Student: The bacterial co-chaperonin GroES poses a mixed problem. The site offers nonpolar side chains, but lysines and arginines crowd around them, and polar backbone groups lie exposed in between. How does a nanobody satisfy all three? These are the two chains, each numbered sequentially from its first residue.
Target, GroES: MKFRPLHDRVVVRRIESEEKTKGGIIIPDTAKEKPQEGEVVAVGPGARDEQGRVNALDVKAGDRVLFGKWSGTEVKIDGQDLLIMKESDIMGVVAL
Starting nanobody: QVQLVESGGGLVQAGGSLRLSCAASGFTVSTQSTHWYRQAPGKEREWVAAINNRRGATHYADSVKGRFTISRDNAKNTVYLQMNSLKPEDTAVYYCNVPLTIDNVLEGAYWGQGTQVTVSA

Folding the sequences together gives this model.
């Protein structure tokens, strides 16, 4: 399925997959509130400002990013779990 | 036509090594992020490793860190997964995967057919 993100939207793949603790114990809620990490898959062209200019995003495909646990909308594209979020949902880019 | 073909799987004893290959056609591997996933019978598919489309930065699941190495040969348009110190728990079908992005459009997420890795005790 072909997908082109609009405006300041970003397609992200979550990199870190949390497993249950050894023995199947459920991870406490405080651990679940930590930022999530992902890889940027695609970016929109940018949001329009009040003058109608398109302002490009500060992230690009391949960037590793941190975002809030409750950020973005989950989608499945061609069997892959992805997130669609706004640039403002991204806390920052992790240096490589 | 975009195509990914895995090879290099097989039967190996615990402690042994294998190198998997993901040969790509229809796109240039250095322009995309490539991932390895694995799926054991009766389990959900799990992410294993990735090599980034930009500087070639690599990332690994905690369960394989220090044992597996992902790499890329741009001349052969191929991504590798070197698997050392193999354990029976590494037994799975291994898949390569590319969320193909051209000009900021996700063209699709592509998967290979998979290659079986079996690690005997």
């Amino acid at each position: 399925m072909k997908f082109r993100p609009l405006h300041d939207r970003v397609v992200v793949r979550r990199i870190e997959s949390e497993e249950k603790t050894k023995g199947g114990i459920i991870i406490p809620d405080t651990a679940k509130e930590k930022p999530q990490e992902g890889e940027v898959v695609a970016v929109g062209p940018g949001a329009r400002d009040e003058q109608g200019r398109v302002n490009a995003l500060d992230v690009k495909a391949g960037d590793r990013v941190l975002f809030g646990k409750w950020s973005g909308t989950e989608v499945k594209i061609d069997g892959q779990d992805l997130l669609i979020m706004k640039e403002s949902d991204i806390m920052g880019v992790v240096a490589l | 036509q975009v195509q990914l073909v895995e090879s290099g799987g097989g039967l190996v004893q615990a402690g042994g090594s294998l190198r998997l290959s993901c040969a790509a056609s229809g796109f240039t591997v250095s322009t995309q992020s490539t991932h390895w996933y694995r799926q054991a019978p009766g389990k959900e598919r799990e992410w294993v490793a990735a090599i980034n489309n930009r500087r070639g930065a690599t990332h690994y699941a905690d369960s394989v860190k220090g044992r597996f190495t992902i790499s890329r040969d741009n001349a052969k348009n191929t991504v590798y997964l070197q698997m050392n110190s193999l354990k029976p728990e590494d037994t799975a079908v291994y898949y390569c995967n590319v969320p193909l992005t051209i000009d900021n459009v996700l063209e699709g997420a592509y998967w290979g057919q998979g290659t079986q890795v079996t690690v005997s005790a």

Tutor: Start with what each part of the nanobody faces. CDR3 covers the nonpolar patch: L106 lies against the target's F3 and I77, P99 against V41, and V105 against K2 and R4. CDR1 and CDR2 meet more polar ground, with S33 and H35 hydrogen-bonded to the target's E39 and H59 to its R64. All of this, including every effect on binding, is calculated from modeled structures, and no experiment has tested it.

Student: Take the substitution A109→N in CDR3. A109 makes a backbone hydrogen bond to the target's D78 and rests against Q80. What does N do there?

Tutor: Predicted affinity decreases, so the parent stays as it is. The model gives N109 no reliable placement, so the contacts don't explain the loss.

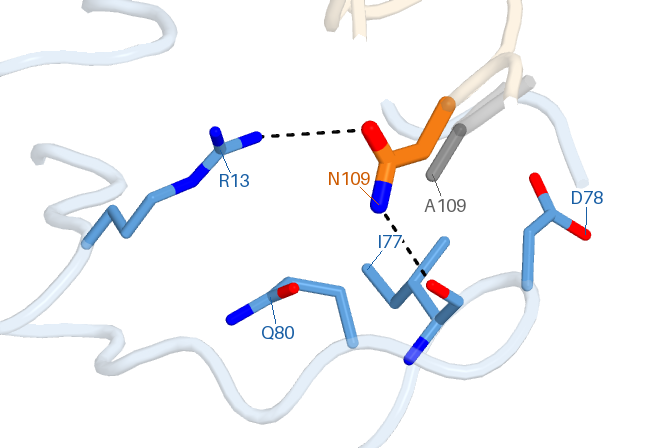
A109→N near the target's R13, I77, D78 and Q80, with the old side chain gray, the new one orange and the target blue. These views use one predicted model apiece and draw its polar contacts as dashes; the discussion ignores those that don't recur across predictions.

Student: The next candidate pairs V105→T with L106→I. V105 touches the target's K2 and R4, while L106 packs against F3 and I77 and shares a backbone-to-backbone hydrogen bond with F3.

Tutor: It scores far below the parent, which is kept. Neither new residue is placed with any certainty. T is more polar than V, so lost nonpolar contact may contribute, but the pair can't be separated here.

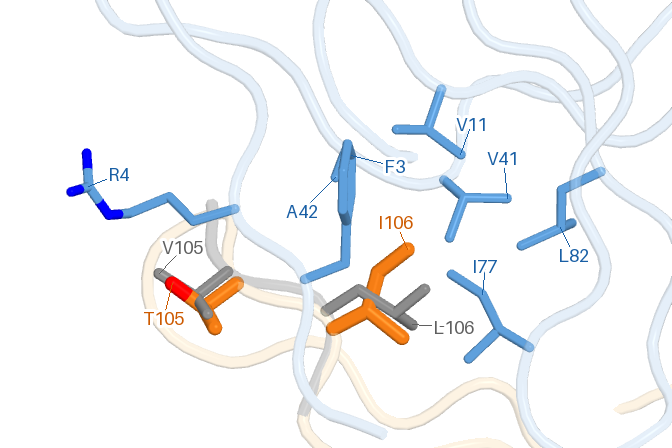
L106→I and V105→T near the target's F3, R4, V11, V41, A42, I77 and L82.

Student: Now N53→H with A109→S. N53 only grazes the target's A61 and G62, and A109 has the D78 and Q80 contacts we've covered.

Tutor: Predicted binding is essentially unchanged, and the parent remains. H53 now packs against A61. S109 keeps the backbone hydrogen bond to D78 and adds one to Q80. Meanwhile P99 loses its contact with V41 as L106 gains one, so the small gains and losses may simply offset.

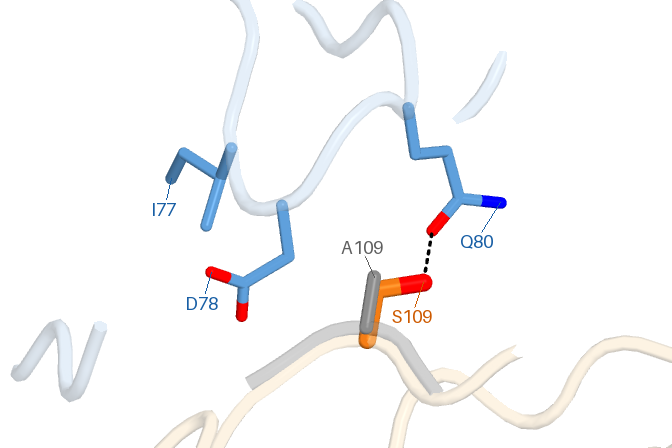
A109→S near the target's I77, D78 and Q80.

Student: What about V105→D alone? V105 sits by two positive target residues, K2 and R4, so an acid looks plausible.

Tutor: The charge argument is reasonable, yet this substitution is predicted to diminish binding severely. The parent is retained. D105 has no dependable modeled position, so no salt bridge can be claimed. Perhaps attraction to K2 and R4 doesn't repay the loss of V's nonpolar surface.

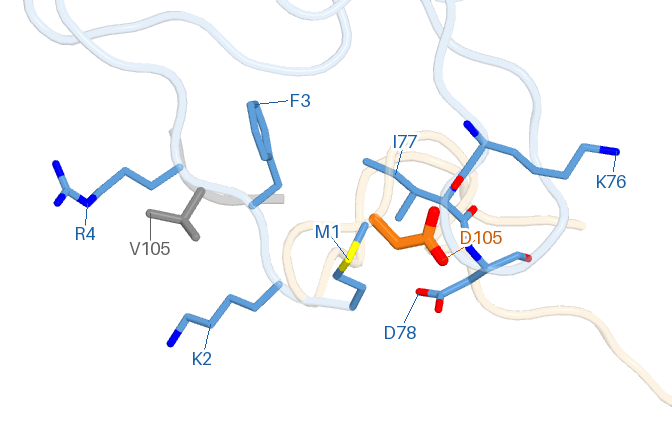
V105→D laid onto the earlier design's pose, near the target's M1, K2, F3, R4, K76, I77 and D78.

Student: The next candidate carries P99→M and A109→W. P99 packs on the target's V41; A109 still bonds to D78 through its backbone and touches Q80.

Tutor: Predicted affinity increases clearly, and this candidate becomes the parent. M99 touches V41 and L82, and W109 touches Q80 and L82, though the hydrogen bond to D78 is gone. Broader nonpolar contact may help, but the pair doesn't show which substitution matters.

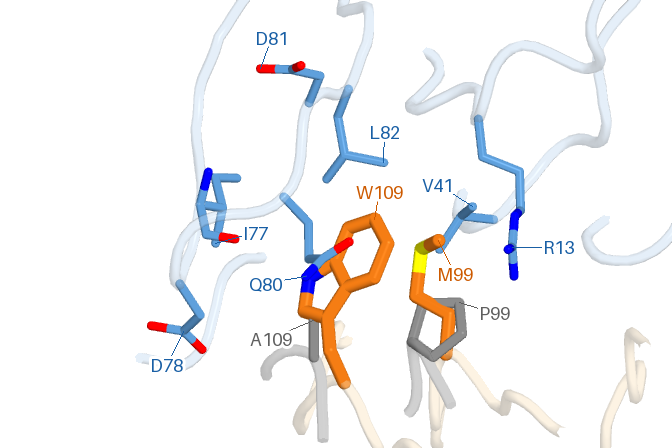
A109→W and P99→M near the target's R13, V41, I77, D78, Q80, D81 and L82.

Student: On that parent, consider N53→S and M99→L. N53 still barely meets the target's A61 and G62, and M99 packs on V41 and L82.

Tutor: The candidate scores level with the parent, which stays. S53 grazes the same two residues, and L99 covers the same V41 and L82. L and M are both nonpolar and similar in size, which probably explains the small effect.

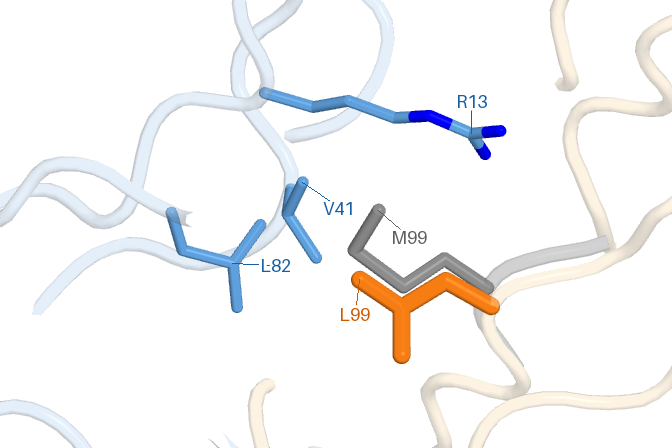
M99→L near the target's R13, V41 and L82.

Student: Next is W109→N. W109 packs on the target's Q80 and L82.

Tutor: This one is predicted to boost binding, and it becomes the new parent. N109's side chain hydrogen-bonds to the backbone of D78, which may suit this polar spot better than a large aromatic ring. Context matters, though: N109 loses to A109 when P is at 99, yet does well with M99. Those two N109 designs differ only at 99, so in this setting M is predicted to be better than P.

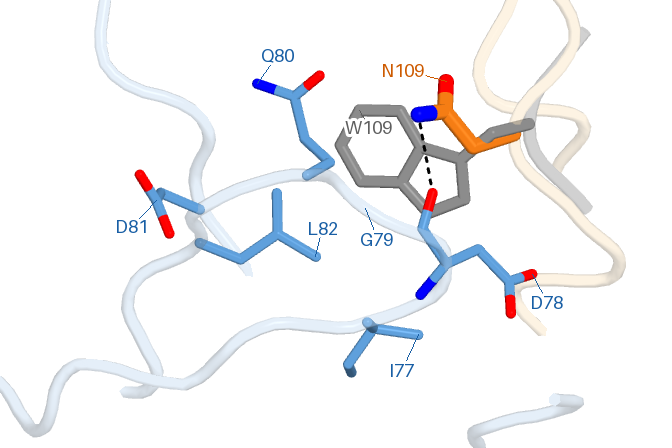
W109→N near the target's I77, D78, G79, Q80, D81 and L82.

Student: Now A57→G with M99→L. A57 lightly touches the target's L96, and M99 now reaches R13, V41, Q80 and L82.

Tutor: There is no meaningful predicted change, so the parent holds. G57 still brushes L96. L99 keeps R13, V41 and Q80 but gives up L82. Once again, swapping one nonpolar side chain for another of similar size seems to cost little.

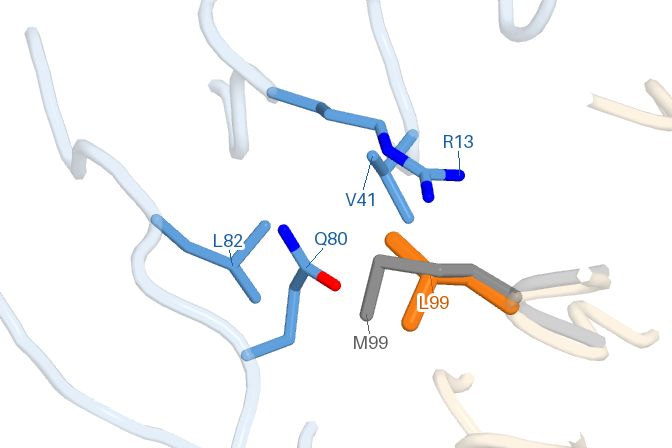
M99→L near the target's R13, V41, Q80 and L82.

Student: The next pair is H35→R and L106→D. H35 packs on the target's R13 and hydrogen-bonds to E39. L106 packs on I77 and keeps its backbone pairing with F3.

Tutor: Predicted affinity drops steeply, and the parent stays. Neither new residue is confidently placed. R35 would put a positive charge near R13, and D106 would put a negative one in a nonpolar area. Either could be harmful, and the pair can't say which is.

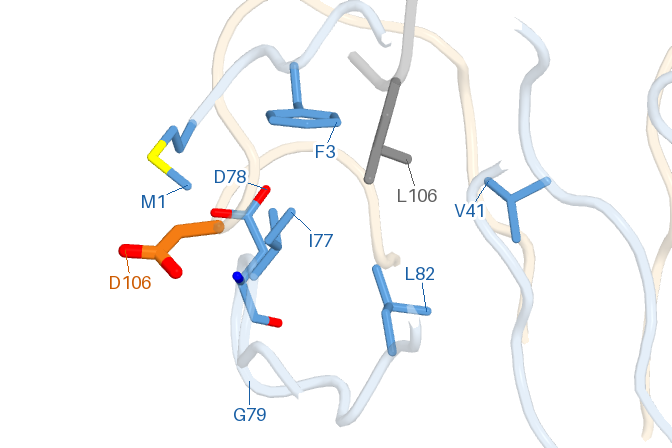
L106→D laid onto the earlier design's pose, near the target's M1, F3, V41, I77, D78, G79 and L82.

Student: Then N97→Y with G108→W. N97 hydrogen-bonds to the target's R13, while G108 just brushes D78.

Tutor: The result is far below the parent, which is unchanged. The model settles on no clear position for either ring. Two bulky aromatics replacing smaller residues may not fit, though the blame can't be divided between them.

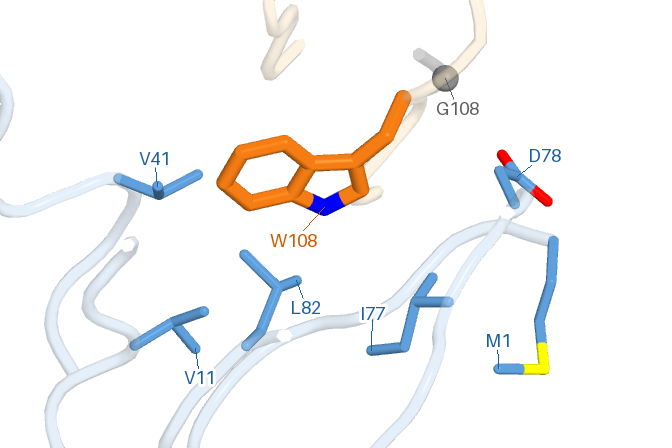
G108→W laid onto the earlier design's pose, near the target's M1, V11, V41, I77, D78 and L82.

Student: Consider S33→G and N53→D. S33 hydrogen-bonds to the target's E39, and in this parent N53's side chain bonds to the backbone of A61.

Tutor: Binding is predicted to weaken greatly, so the parent is kept. G33 only skims E39, D53 only skims A61, and both hydrogen bonds disappear. Losing them is a likely cause, but the two effects remain entangled.

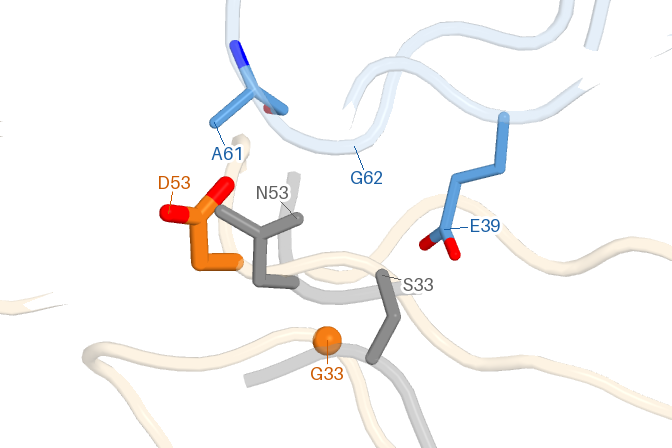
S33→G and N53→D near the target's E39, A61 and G62.

Student: Next, N52→D with M99→A. N52 packs on the target's G62 and hydrogen-bonds to its backbone; M99 spans R13, V41, Q80 and L82.

Tutor: Surprisingly, the score hardly moves, and the parent remains. D52 merely grazes L96, and A99 retains only V41. There are small gains elsewhere, including a hydrogen bond from Y37 to Q80, but the contacts don't clearly explain why so much can be lost at so little predicted cost.

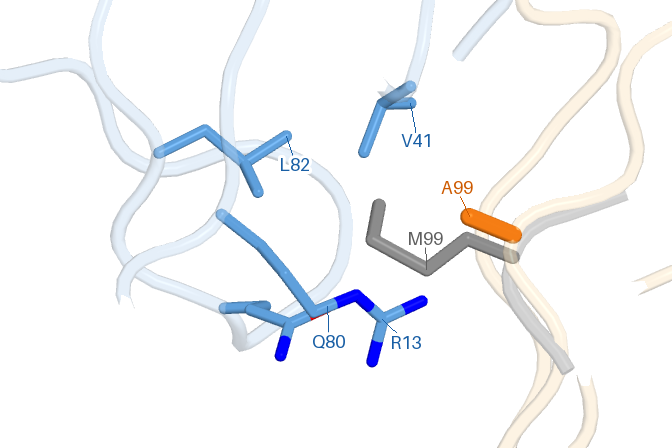
M99→A near the target's R13, V41, Q80 and L82.

Student: V105→D comes up again, now on the current parent, where V105 packs on the target's R4.

Tutor: Predicted affinity decreases again, plainly though less drastically than before, and the parent stays. D105 does lie against R4 this time, but the model shows no salt bridge. The nonpolar V still looks like the better match, even beside positive charge.

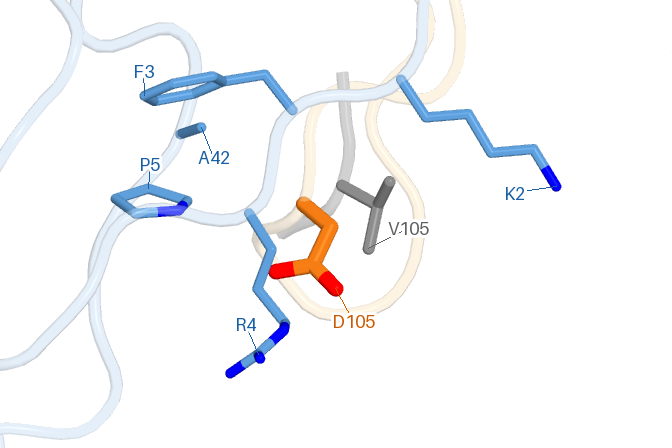
V105→D near the target's K2, F3, R4, P5 and A42.

Student: What about R54→H with N104→D? R54 forms a salt bridge with the target's D63 and packs on K60 and G62, despite its like charge near K60. N104 packs on V43 and hydrogen-bonds to its backbone.

Tutor: This candidate scores below the parent, which is retained. H54 touches only K60, and D104 still packs on V43 but without the hydrogen bond. The lost salt bridge and the lost hydrogen bond are both plausible reasons, and nothing here separates them.

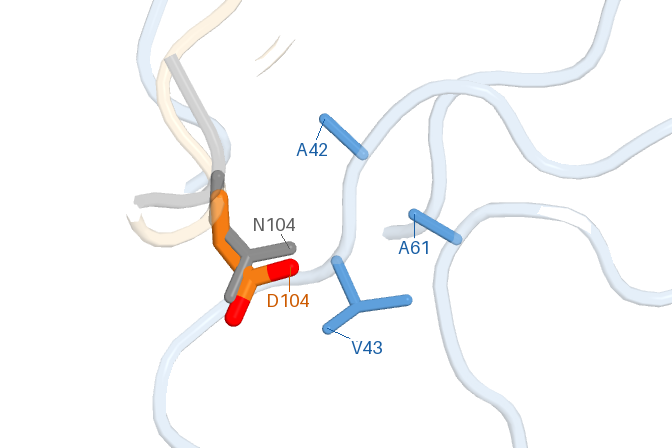
N104→D near the target's A42, V43 and A61.

Student: Now H59→V and N97→Q. H59 packs on and hydrogen-bonds to the target's R64, and N97 hydrogen-bonds to R13.

Tutor: The prediction is roughly neutral, so the parent carries on. V59 still packs on R64 but lacks the hydrogen bond, while Q97 preserves the one to R13. Since N and Q carry the same amide group, that part is unsurprising.

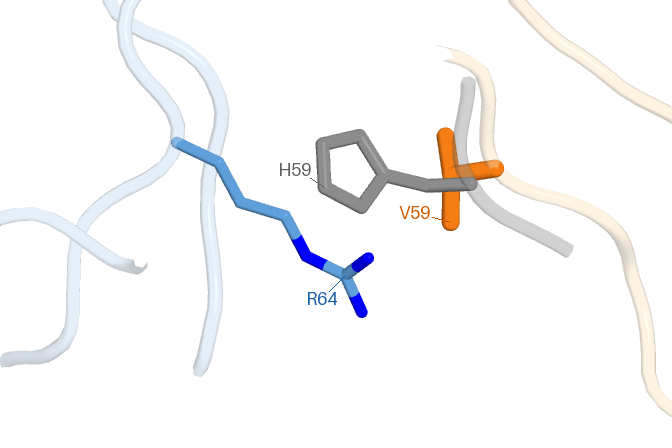
H59→V near the target's R64.

Student: The next candidate has S33→Y and G108→A. S33 holds its hydrogen bond to the target's E39, and G108 barely meets D78.

Tutor: It is predicted to diminish binding, and the parent stays. Y33 packs on E39 and G62 without the hydrogen bond, and A108 only grazes M1. R54 also loses its packing on K60 and G62. The bulk of Y may disturb its surroundings, but A108 could share responsibility.

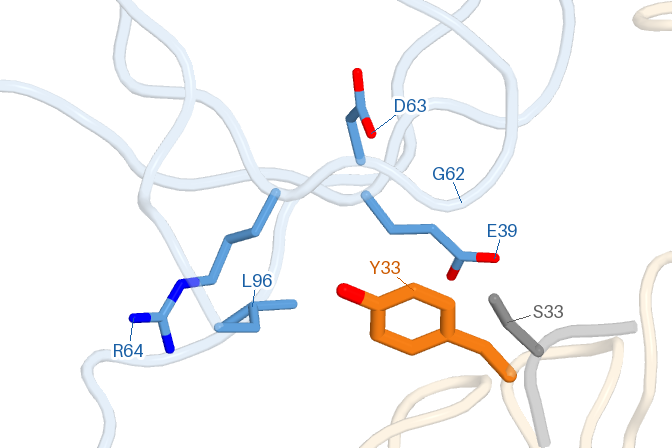
S33→Y near the target's E39, G62, D63, R64 and L96.

Student: Then L106→I with E107→L. L106 packs on the target's I77 and pairs backbone to backbone with F3. E107 packs on K2 and makes a salt bridge with it.

Tutor: Predicted affinity increases, and this candidate takes over as the parent. I106 keeps the F3 pairing and now packs on F3, V11, V41, A42 and I77. L107 still packs on K2, without the salt bridge. The wider nonpolar contact may outweigh the lost charge pair, though the two substitutions are untested apart.

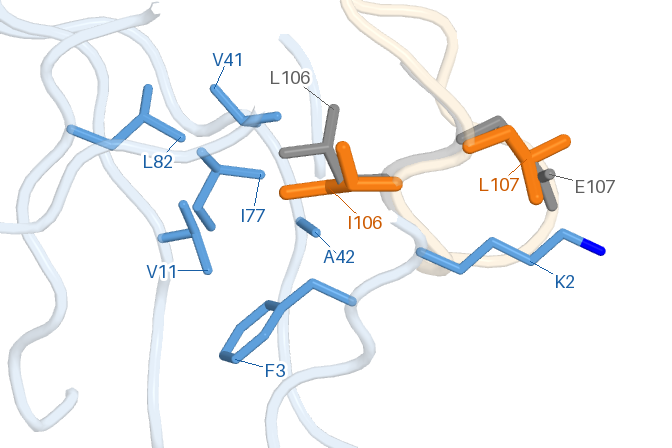
L106→I and E107→L near the target's K2, F3, V11, V41, A42, I77 and L82.

Student: And H59→Q on this parent? H59 again packs on and hydrogen-bonds to the target's R64.

Tutor: It scores about even with the parent, which is kept. Q59 packs on R64 but makes no hydrogen bond to it, while N52 regains packing on G62. As with V59, the hydrogen bond to R64 appears to contribute little.

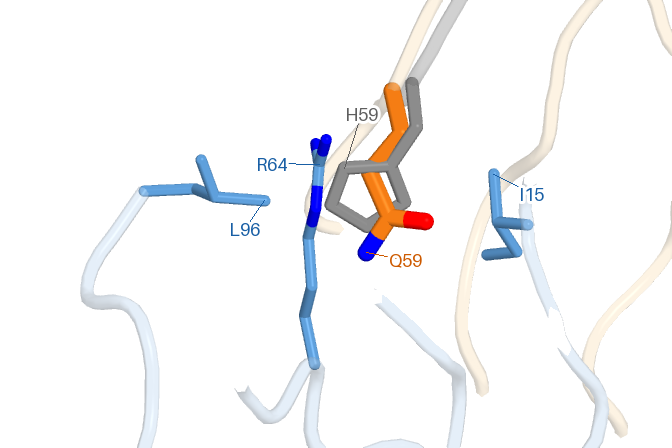
H59→Q near the target's I15, R64 and L96.

Student: So which design comes out best, and how does it differ from the start?

Tutor: The best is the parent carrying M99, I106, L107 and N109, with everything else as in the starting nanobody. Its predicted binding is far stronger than the start's.
Final nanobody: QVQLVESGGGLVQAGGSLRLSCAASGFTVSTQSTHWYRQAPGKEREWVAAINNRRGATHYADSVKGRFTISRDNAKNTVYLQMNSLKPEDTAVYYCNVMLTIDNVILGNYWGQGTQVTVSA

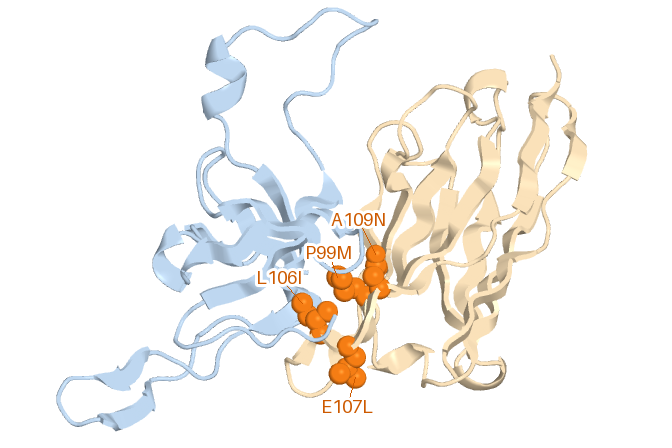
The whole final complex, with the target pale blue, the binder pale orange and the side chains that differ from the start shown as orange spheres.

Student: What does this target want from a binder, then?

Tutor: The predictions favor a nonpolar center in CDR3. Position 106 needs an aliphatic side chain facing the target's F3, V41 and I77; I does well alongside L107, and D fails in a pair. Position 105 favors V, since D loses on two different parents and T loses in a pair. At 99, M and L look interchangeable, and P is the weaker choice when N is at 109. N109 is favored over W beside M99, where it can bond to D78's backbone, but that preference depends on context.

Around this center, modest polar groups seem to suit the site. S33 facing E39 looks worth keeping, as do N104 at V43's backbone and R54 beside D63, though each was changed only along with another residue. Position 97 tolerates N or Q near R13, and position 59 is permissive.

What to avoid is an acid at 105, however inviting K2 and R4 look. It also seems wise to avoid extra positive charge near R13 and large aromatics at 97 or 108, though the evidence there comes only from pairs. The broader lesson is that nearby opposite charge doesn't guarantee a predicted gain: at the edge of this nonpolar patch, shape and nonpolar contact can matter more.